The surface this binder covers combines exposed nonpolar side chains, on a short helix and neighboring strands, with loops that carry several acidic residues. It belongs to the ferredoxin subunit of 3-phenylpropionate/cinnamic acid dioxygenase from Burkholderiaceae.

Target sequence: MNAIHEIKLADAVQYVRGEDGWYAIGATGEVFGERDCRGIELDGLKVGLFRVNGEIHALDDICTHGQALLSEGEFDGYEIECPLHAGLVDVRTGRATEAPVTRDTRHHETRVDGDLLFVRLQP

The starting design is a helical minibinder of 80 residues: SSEEAKRLQMKWVKIYQAARKGDEKLAKELMKELAEDLSNYSKENVKAFLKKFMGGETIKIGKEILAYYEEAMAEKAAAQ

Folding the sequences together gives this model.
């Protein structure tokens, strides 16, 4: 067996929940790159990550109005626009701020420690 | 397998936690264990894996693990 057939570890990484309940996501520059929003999956749950004004926020990524991913929408200021129906959600809180999105999105906890991003899911 | 990747990633998290608590002995022990596990993979593969968790203060941790990886690879070569 040669090196070209081995499993690529970077592609197989899944986010692991620590004993304290926090998922280690990765170095912030690697998580976001040049973009300010990104979709990830934590134990089957789709989570949207949003970087703005030195803050990182996490929401459920599935839009409450339709089955679209918020992280794929237009991000401006603190508001993310659902790509399917153009409703707005405040990433800091998950609050619906403009129709047709009328139900709030679940907001998850984030922590940055030593440039490493952690997420803790809310029930 | 995904179970192998999860196990390797969990060891990285434990190294980070030990380093943050100032437990240098435990951190080094775990770094050597992770490097030995990673010695079954090419250097390019290992560097890409570690890079996902290397930023700011964690760059030093990643570089130390890579140094132990190089030692493990040299030991394997010498044993053949």
């Amino acid at each position: 067996m040669n090196a070209i057939h081995e499993i690529k570890l970077a592609d197989a990484v899944q986010y692991v929940r620590g004993e304290d309940g926090w998922y280690a996501i990765g170095a912030t520059g690697e998580v976001f790159g040049e973009r300010d929003c990104r979709g990830i999956e934590l134990d089957g749950l789709k989570v949207g990550l949003f970087r703005v004004n030195g803050e990182i926020h996490a929401l459920d990524d599935i839009c409450t109005h339709g089955q679209a991913l918020l992280s794929e929408g237009e991000f401006d200021g603190y508001e993310i626009e659902c790509p399917l129906h153009a409703g707005l959600v405040d990433v800091r809180t998950g609050r619906a701020t403009e129709a047709p999105v009328t139900r709030d999105t679940r907001h998850h906890e984030t922590r940055v420690d030593g440039d490493l991003l952690f997420v803790r899911l809310q029930p | 397998s995904s179970e192998e990747a999860k196990r390797l990633q969990m060891k990285w998290v434990k190294i980070y936690q030990a380093a943050r608590k100032g437990d240098e002995k435990l951190a080094k022990e775990l770094m050597k264990e992770l490097a030995e596990d990673l010695s079954n993979y090419s250097k390019e593969n290992v560097k890409a894996f570690l890079k996902k968790f290397m930023g700011g203060e964690t760059i030093k941790i990643g570089k130390e693990i890579l140094a132990y990886y190089e030692e493990a690879m040299a030991e394997k070569a010498a044993a053949q």

Every structure and every verdict on binding here is computed, not measured. Each round mutates the parent sequence, meaning the best design so far.

At the start, the binder's first helix runs past target Ala12, Gln14 and Val16 toward Asp113 and Leu116. Its third helix and the preceding loop cover target Glu6, Leu9, Val13 and Gly26.

Round 1 makes L8N+Y16N+E57R, and predicted binding is far weaker. In the parent, binder Leu8 lies against target Leu9, and binder Glu57 against target Gly114. Binder Tyr16, on the first helix, hydrogen-bonds to target Asp113 and rests on Leu116 and Phe118. The variant cannot be placed reliably on the target, but two small polar asparagines would plausibly cover these nonpolar side chains poorly.

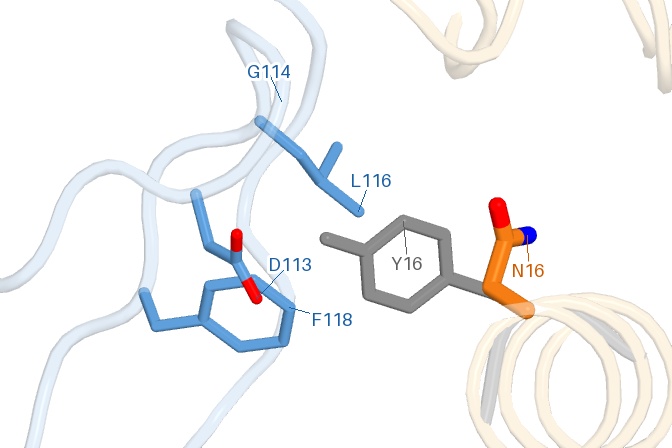
Y16N, overlaid on the parent's pose, with the old side chain gray, the new one orange, and target Asp113, Leu116 and Phe118 blue. Here and below, any dashes link polar atoms that lie close in one sampled model; only those that persist from model to model count as bonds in the text.

In round 2, K6L+R20Y+A48E ranks lower. Binder Lys6 normally hydrogen-bonds to target Gln14, and binder Arg20 forms a salt bridge with target Asp113. Leucine cannot make that bond, nor tyrosine that bridge. The new pose is uncertain, though removing two positive charges and adding a negative one may suit this acidic site badly.

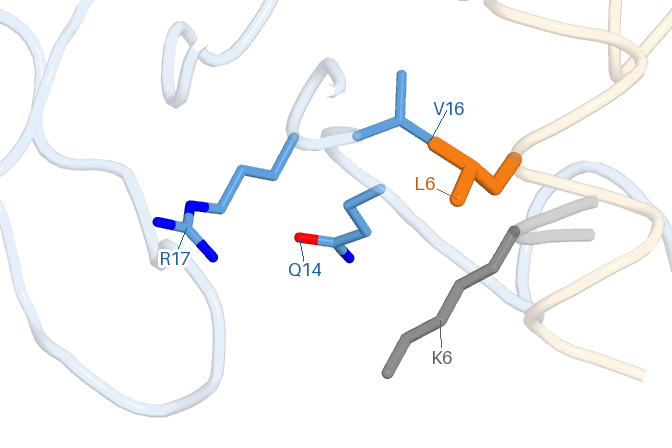
K6L beside target Gln14, Val16 and Arg17.

Round 3 tries Y41V+A48W+T58Q, and predicted affinity decreases. From the loop before the third helix, binder Tyr41 leans on target Glu6 and Leu9, while binder Ala48 and Thr58 only graze the target. Valine may be too short to replace the ring, or tryptophan too bulky at 48; no dependable model distinguishes these readings.

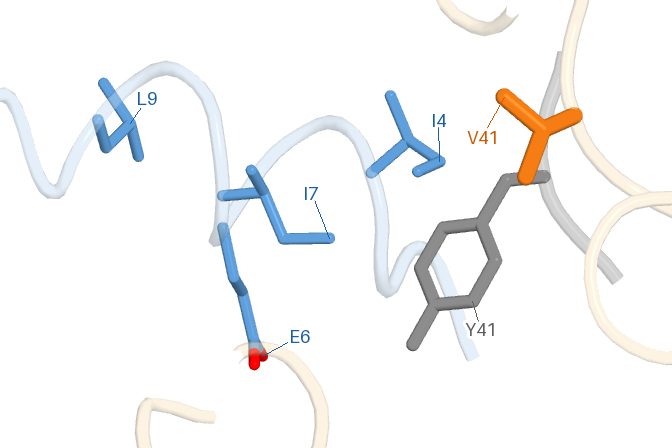
Y41V with target Glu6, Ile7 and Leu9.

A5R+K6H+K52Y, in round 4, is computed to be strongly unfavorable. Binder Ala5 fits against target Ala12, and binder Lys6 against target Gln14 and Val16. Binder Lys52 touches target Ala10 and shares a backbone hydrogen bond with target Ala27. Tyrosine would remove a positive charge near target Arg38, but the added bulk at 5 and 52 may cost more. No trustworthy pose emerges.

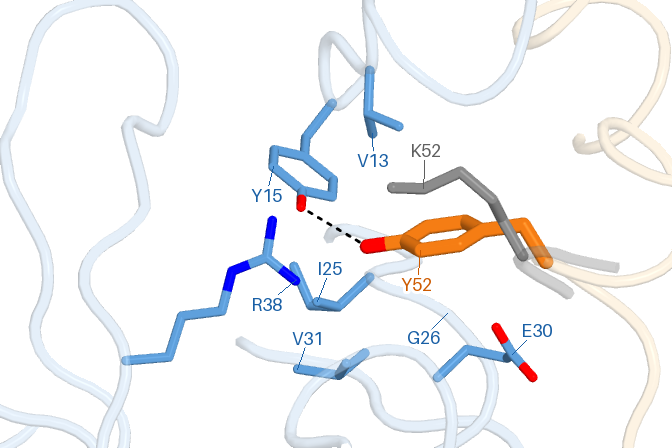
K52Y among target Val13, Tyr15, Glu30 and Arg38.

For round 5, Q9E+R20T+A48G, the predicted effect is negative. Binder Gln9, which rests on target Val16, becomes charged, and binder position 20 can no longer form its salt bridge to target Asp113. Glycine may also loosen the third helix. These remain guesses, since the variant's placement is unresolved.

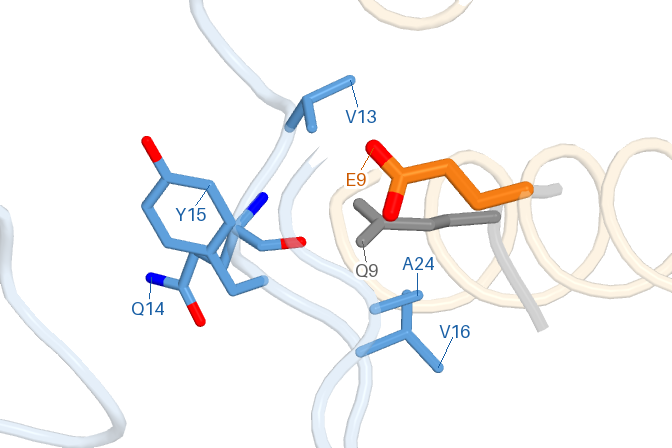
Q9E near target Val13, Gln14 and Val16.

Round 6 introduces S2R+A48Q+K51P, which ranks lower. Binder Ser2 and Ala48 are peripheral, whereas binder Lys51 forms a salt bridge with target Glu30. Proline removes that charge and tends to break helices, making it a reasonable suspect, although there is no reliable structure to check.

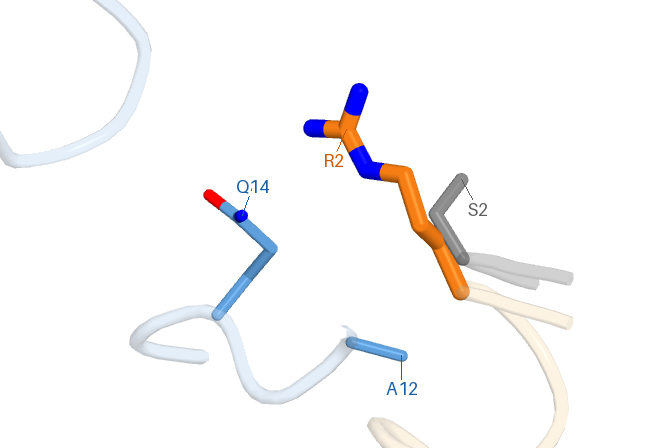
S2R next to target Ala12 and Gln14.

With Q9Y+L38R+F53Y in round 7, predicted affinity decreases sharply. In the parent, binder Gln9 meets target Val16, binder Leu38 brushes target Leu9, and binder Phe53 lies on target Gly26. The variant finds no convincing pose. A larger ring, a charge and a hydroxyl could each be hard to accommodate on these mostly nonpolar surfaces.

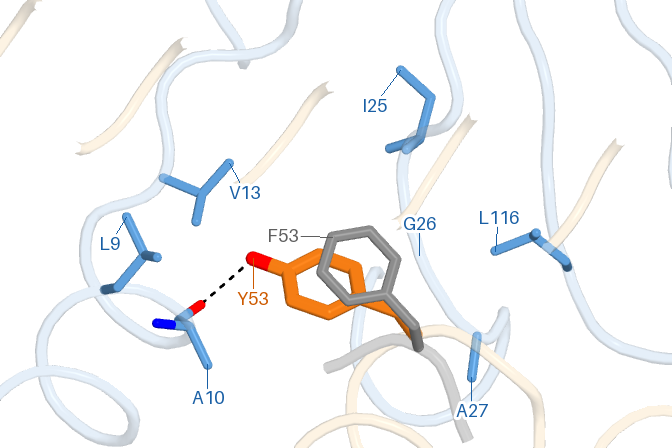
F53Y with target Val13, Gly26, Ala27 and Leu116.

Round 8 makes A5V+F53L+T58D, and predicted binding is stronger. Binder Val5 keeps the contact with target Ala12 using a larger nonpolar side chain. On the third helix, binder Leu53 meets target Val13, whereas phenylalanine lay on target Gly26. Binder Asp58 has no lasting contact.

Binder Gln9 and Lys52 now reach target Val13 too, while the salt bridge from binder Lys51 is lost, as are Lys52's contacts with target Ala10 and Ala27. Better coverage of target Val13 may outweigh those losses, but no single mutation can be credited. All three enter the parent sequence.

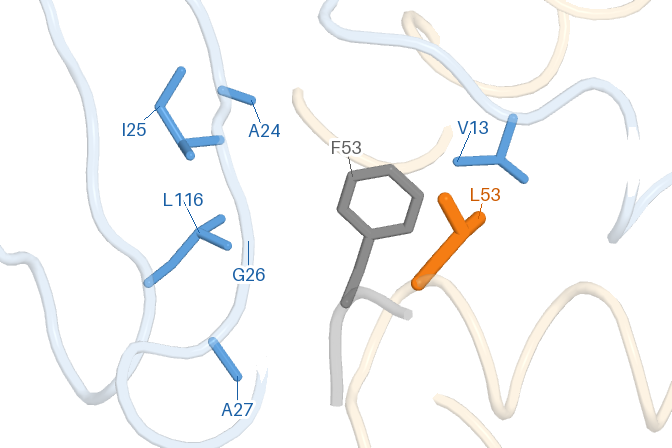
F53L among target Val13, Ala24, Gly26 and Leu116.

In round 9, K6A+L38M+F49W ranks lower than this new parent. Binder Ala6 hardly reaches target Gln14, where lysine rested, and binder Met38 makes no steady contact. Binder Phe49 spans target Leu9 and Val13, but tryptophan keeps only Leu9. New contacts, from binder Asn45 to target Lys8 and binder Lys52 to target Ala10, apparently do not compensate.

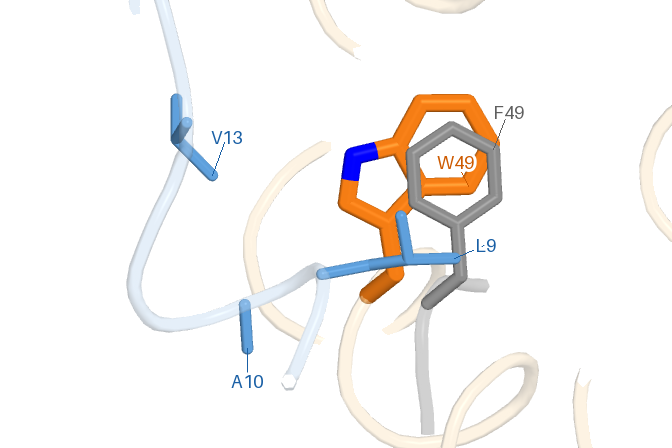
F49W beside target Leu9, Ala10 and Val13.

Round 10 brings K6A+F49Y+G55E, with a strongly negative predicted effect. The binder again loses the lysine that lies on target Gln14. Tyrosine adds a hydroxyl to the ring covering target Leu9 and Val13, and glutamate replaces a binder glycine close to target Glu30. A buried polar group and charge repulsion are both plausible costs, though the complex is not modelled with confidence.

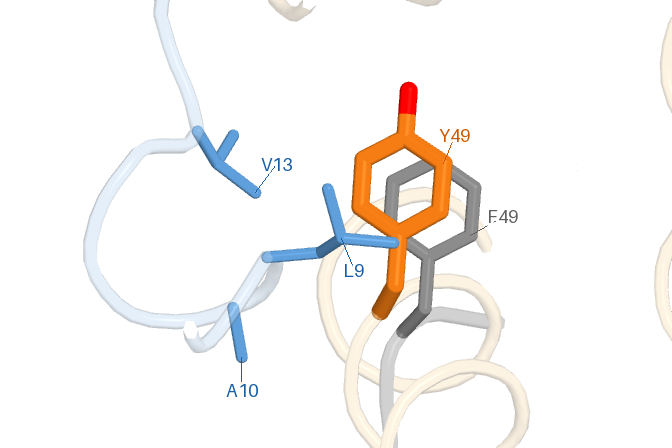
F49Y beside target Leu9, Ala10 and Val13.

Y16R+Y41K+N45H ranks far lower in round 11. Binder Asn45, on the third helix, hydrogen-bonds to target Glu6 and to the backbone of target Ile7 and Leu9, an arrangement histidine is unlikely to reproduce. The binder also loses the rings covering target Leu116 and Leu9. No dependable pose results, so offering positive charges to the target's acids seems insufficient here.

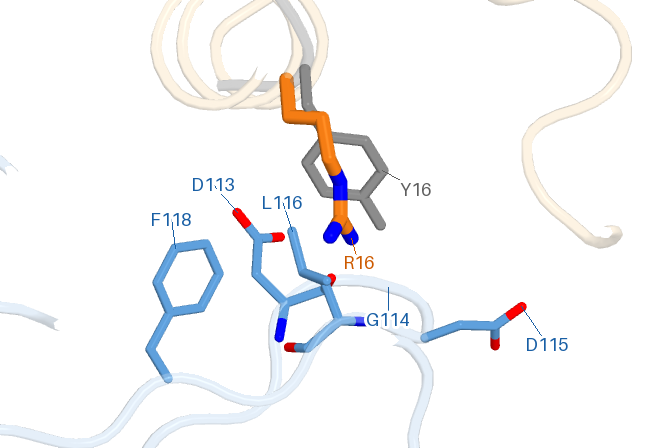
Y16R, overlaid on the parent's pose, with target Asp113, Asp115 and Leu116.

Round 12 tries Y41W+S42D+F49Q, and predicted binding is much weaker. Binder Ser42 hydrogen-bonds to target Glu6 through both backbone and side chain, so aspartate would set one acid against another. Glutamine would put a polar group over target Leu9 and Val13, and tryptophan enlarges the ring at binder position 41. With the pose uncertain, any of these could contribute.

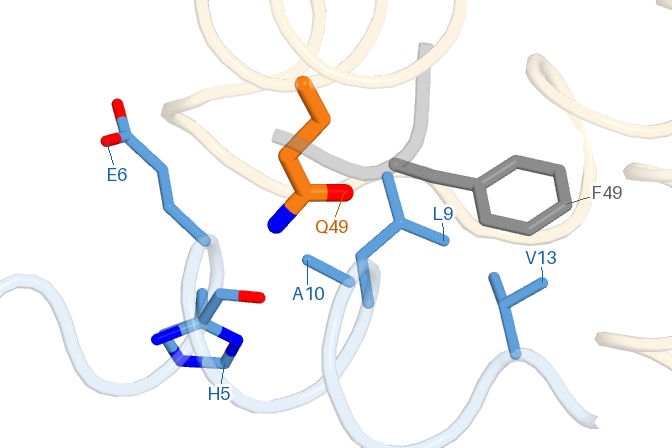
F49Q with target Glu6, Leu9 and Val13.

In round 13, M10N+R20A+Y41F is computed to be unfavorable. Binder Phe41 preserves tyrosine's contacts with target Glu6 and Leu9, so the visible losses lie along the first helix. Binder Asn10 only skims the loop where methionine rested on target Val16 and Gly18. Binder Ala20 still touches target Asp113 but cannot form the salt bridge, and binder Leu8 leaves target Leu9.

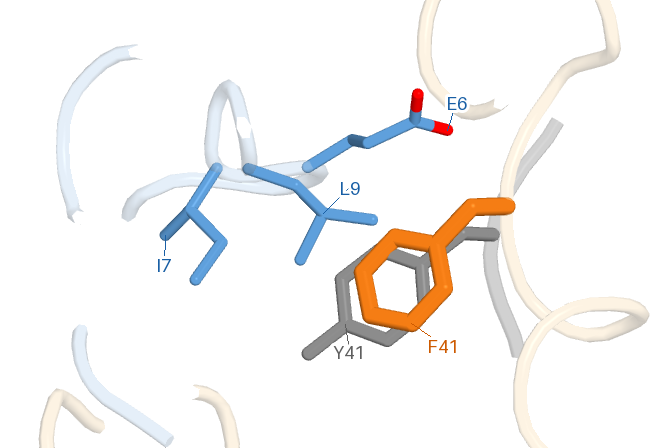
Y41F next to target Glu6, Ile7 and Leu9.

With Y41N+N45L+A48L in round 14, predicted affinity decreases greatly. Leucine resembles binder Asn45 in size, but its side chain cannot hydrogen-bond to target Glu6 or the nearby backbone. Asparagine at 41 gives up the ring on target Leu9, and leucine at 48 enlarges a residue that scarcely meets target Ala10. Lost bonds and packing are likely causes, though the variant has no reliable placement.

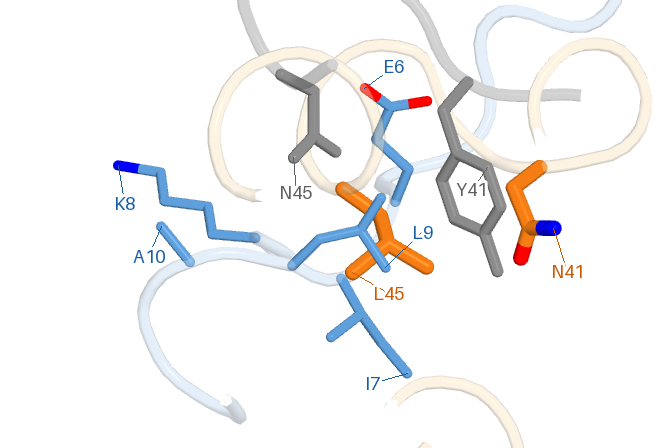
N45L and Y41N, overlaid on the parent's pose, with target Glu6, Ile7 and Leu9.

Round 15 introduces I15A+L53I+K63E, which ranks higher. Binder Ile53 rests on target Val13 just as leucine did. Binder positions 15 and 63, on the first and fourth helices, have no persistent target contact before or after. The contacts do not explain this gain. All three mutations are carried forward.

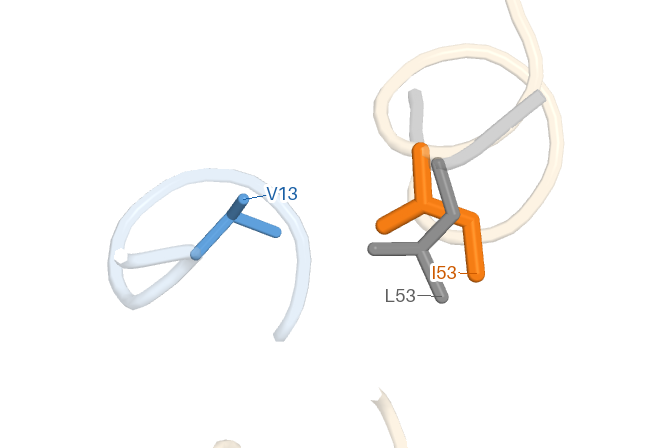
L53I beside target Val13.

For round 16, R20Q+E24K+E57F, predicted affinity increases greatly. In the loop after the third helix, binder Glu57 had sat near the like charge of target Asp115. Phenylalanine removes that repulsion and lies on target Gly26 and Leu116. Binder Gln20 gives up the salt bridge to target Asp113, stays against Gly114, and hydrogen-bonds to the side chain and backbone of Asp115. Binder position 24 remains out of steady contact, though lysine may suit the site's negative charge.

Elsewhere, binder Lys6 gains a salt bridge to target Asp43, and binder Val13 moves from target Phe118 to Ala24. Binder Tyr16 bonds to the side chain of target Asp115 instead of its backbone. Trading repulsion for packing and hydrogen bonds is a plausible explanation, but the three mutations share the credit, and all join the parent sequence.

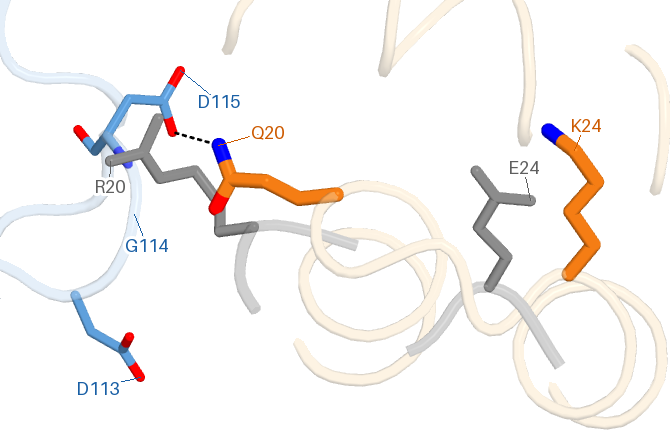
R20Q and E24K, with the previous binder overlaid on the new pose, and target Asp113, Gly114 and Asp115.

Round 17 makes Y16H+Y41H+G56L, and predicted binding is far weaker. Binder His16 keeps the hydrogen bond to target Asp115 and the contact with Leu116, but no longer lies against Asp115. Binder His41 holds target Leu9 but loses Glu6. Binder Gly56 had a backbone hydrogen bond with target Ala27, which disappears with leucine, perhaps because a side chain keeps the backbones apart. The salt bridge to target Asp43 and the bond from binder Lys52 to target Ala10 also go. Extra packing by binder Val5 and Leu8 apparently cannot offset this.

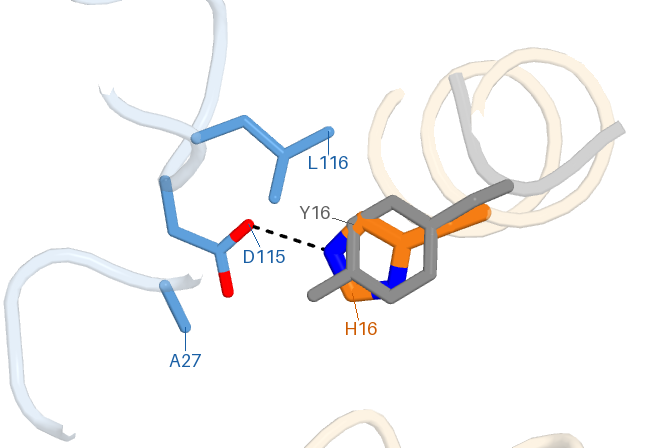
Y16H with target Ala27, Asp115 and Leu116.

The best design overall comes from round 16, carries A5V+I15A+R20Q+E24K+F53I+E57F+T58D+K63E, and ranks far higher than the start, with a confidently predicted interface.

Its sequence: SSEEVKRLQMKWVKAYQAAQKGDKKLAKELMKELAEDLSNYSKENVKAFLKKIMGGFDIKIGEEILAYYEEAMAEKAAAQ

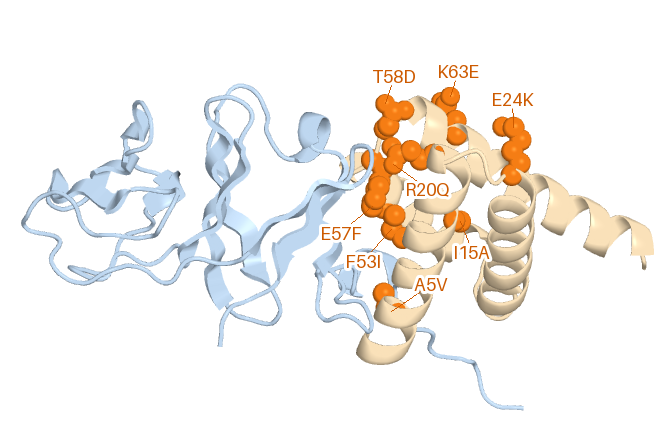
The whole final complex, with the target pale blue, the binder pale orange, and side chains that differ from the start as orange spheres.

The predictions favor a binder that covers the target's nonpolar patches with closely fitting nonpolar side chains. That means binder Phe49 over target Leu9 and Val13, an aliphatic residue such as isoleucine at binder position 53 against target Val13, and binder Phe57 on target Gly26 and Leu116. Binder Val5 and Met10 extend this cover to target Ala12 and Val16.

Around those patches, the predictions favor specific polar partners. Binder Tyr41, Ser42 and Asn45 surround target Glu6, binder Tyr16 and Gln20 bond to target Asp115, and binder Lys6 pairs with target Asp43. Glycine at binder position 56 appears to let the backbone reach target Ala27.

Every variant that replaces binder Lys6, Tyr16, Tyr41, Asn45, Ala48 or Phe49 ranks lower, although mutations always come in groups, so each individual preference is an inference. On that evidence, the predictions favor keeping both tyrosines and avoiding polar groups over target Leu9 and Val13, acids aimed directly at the target's acids, and bulk where the two backbones meet.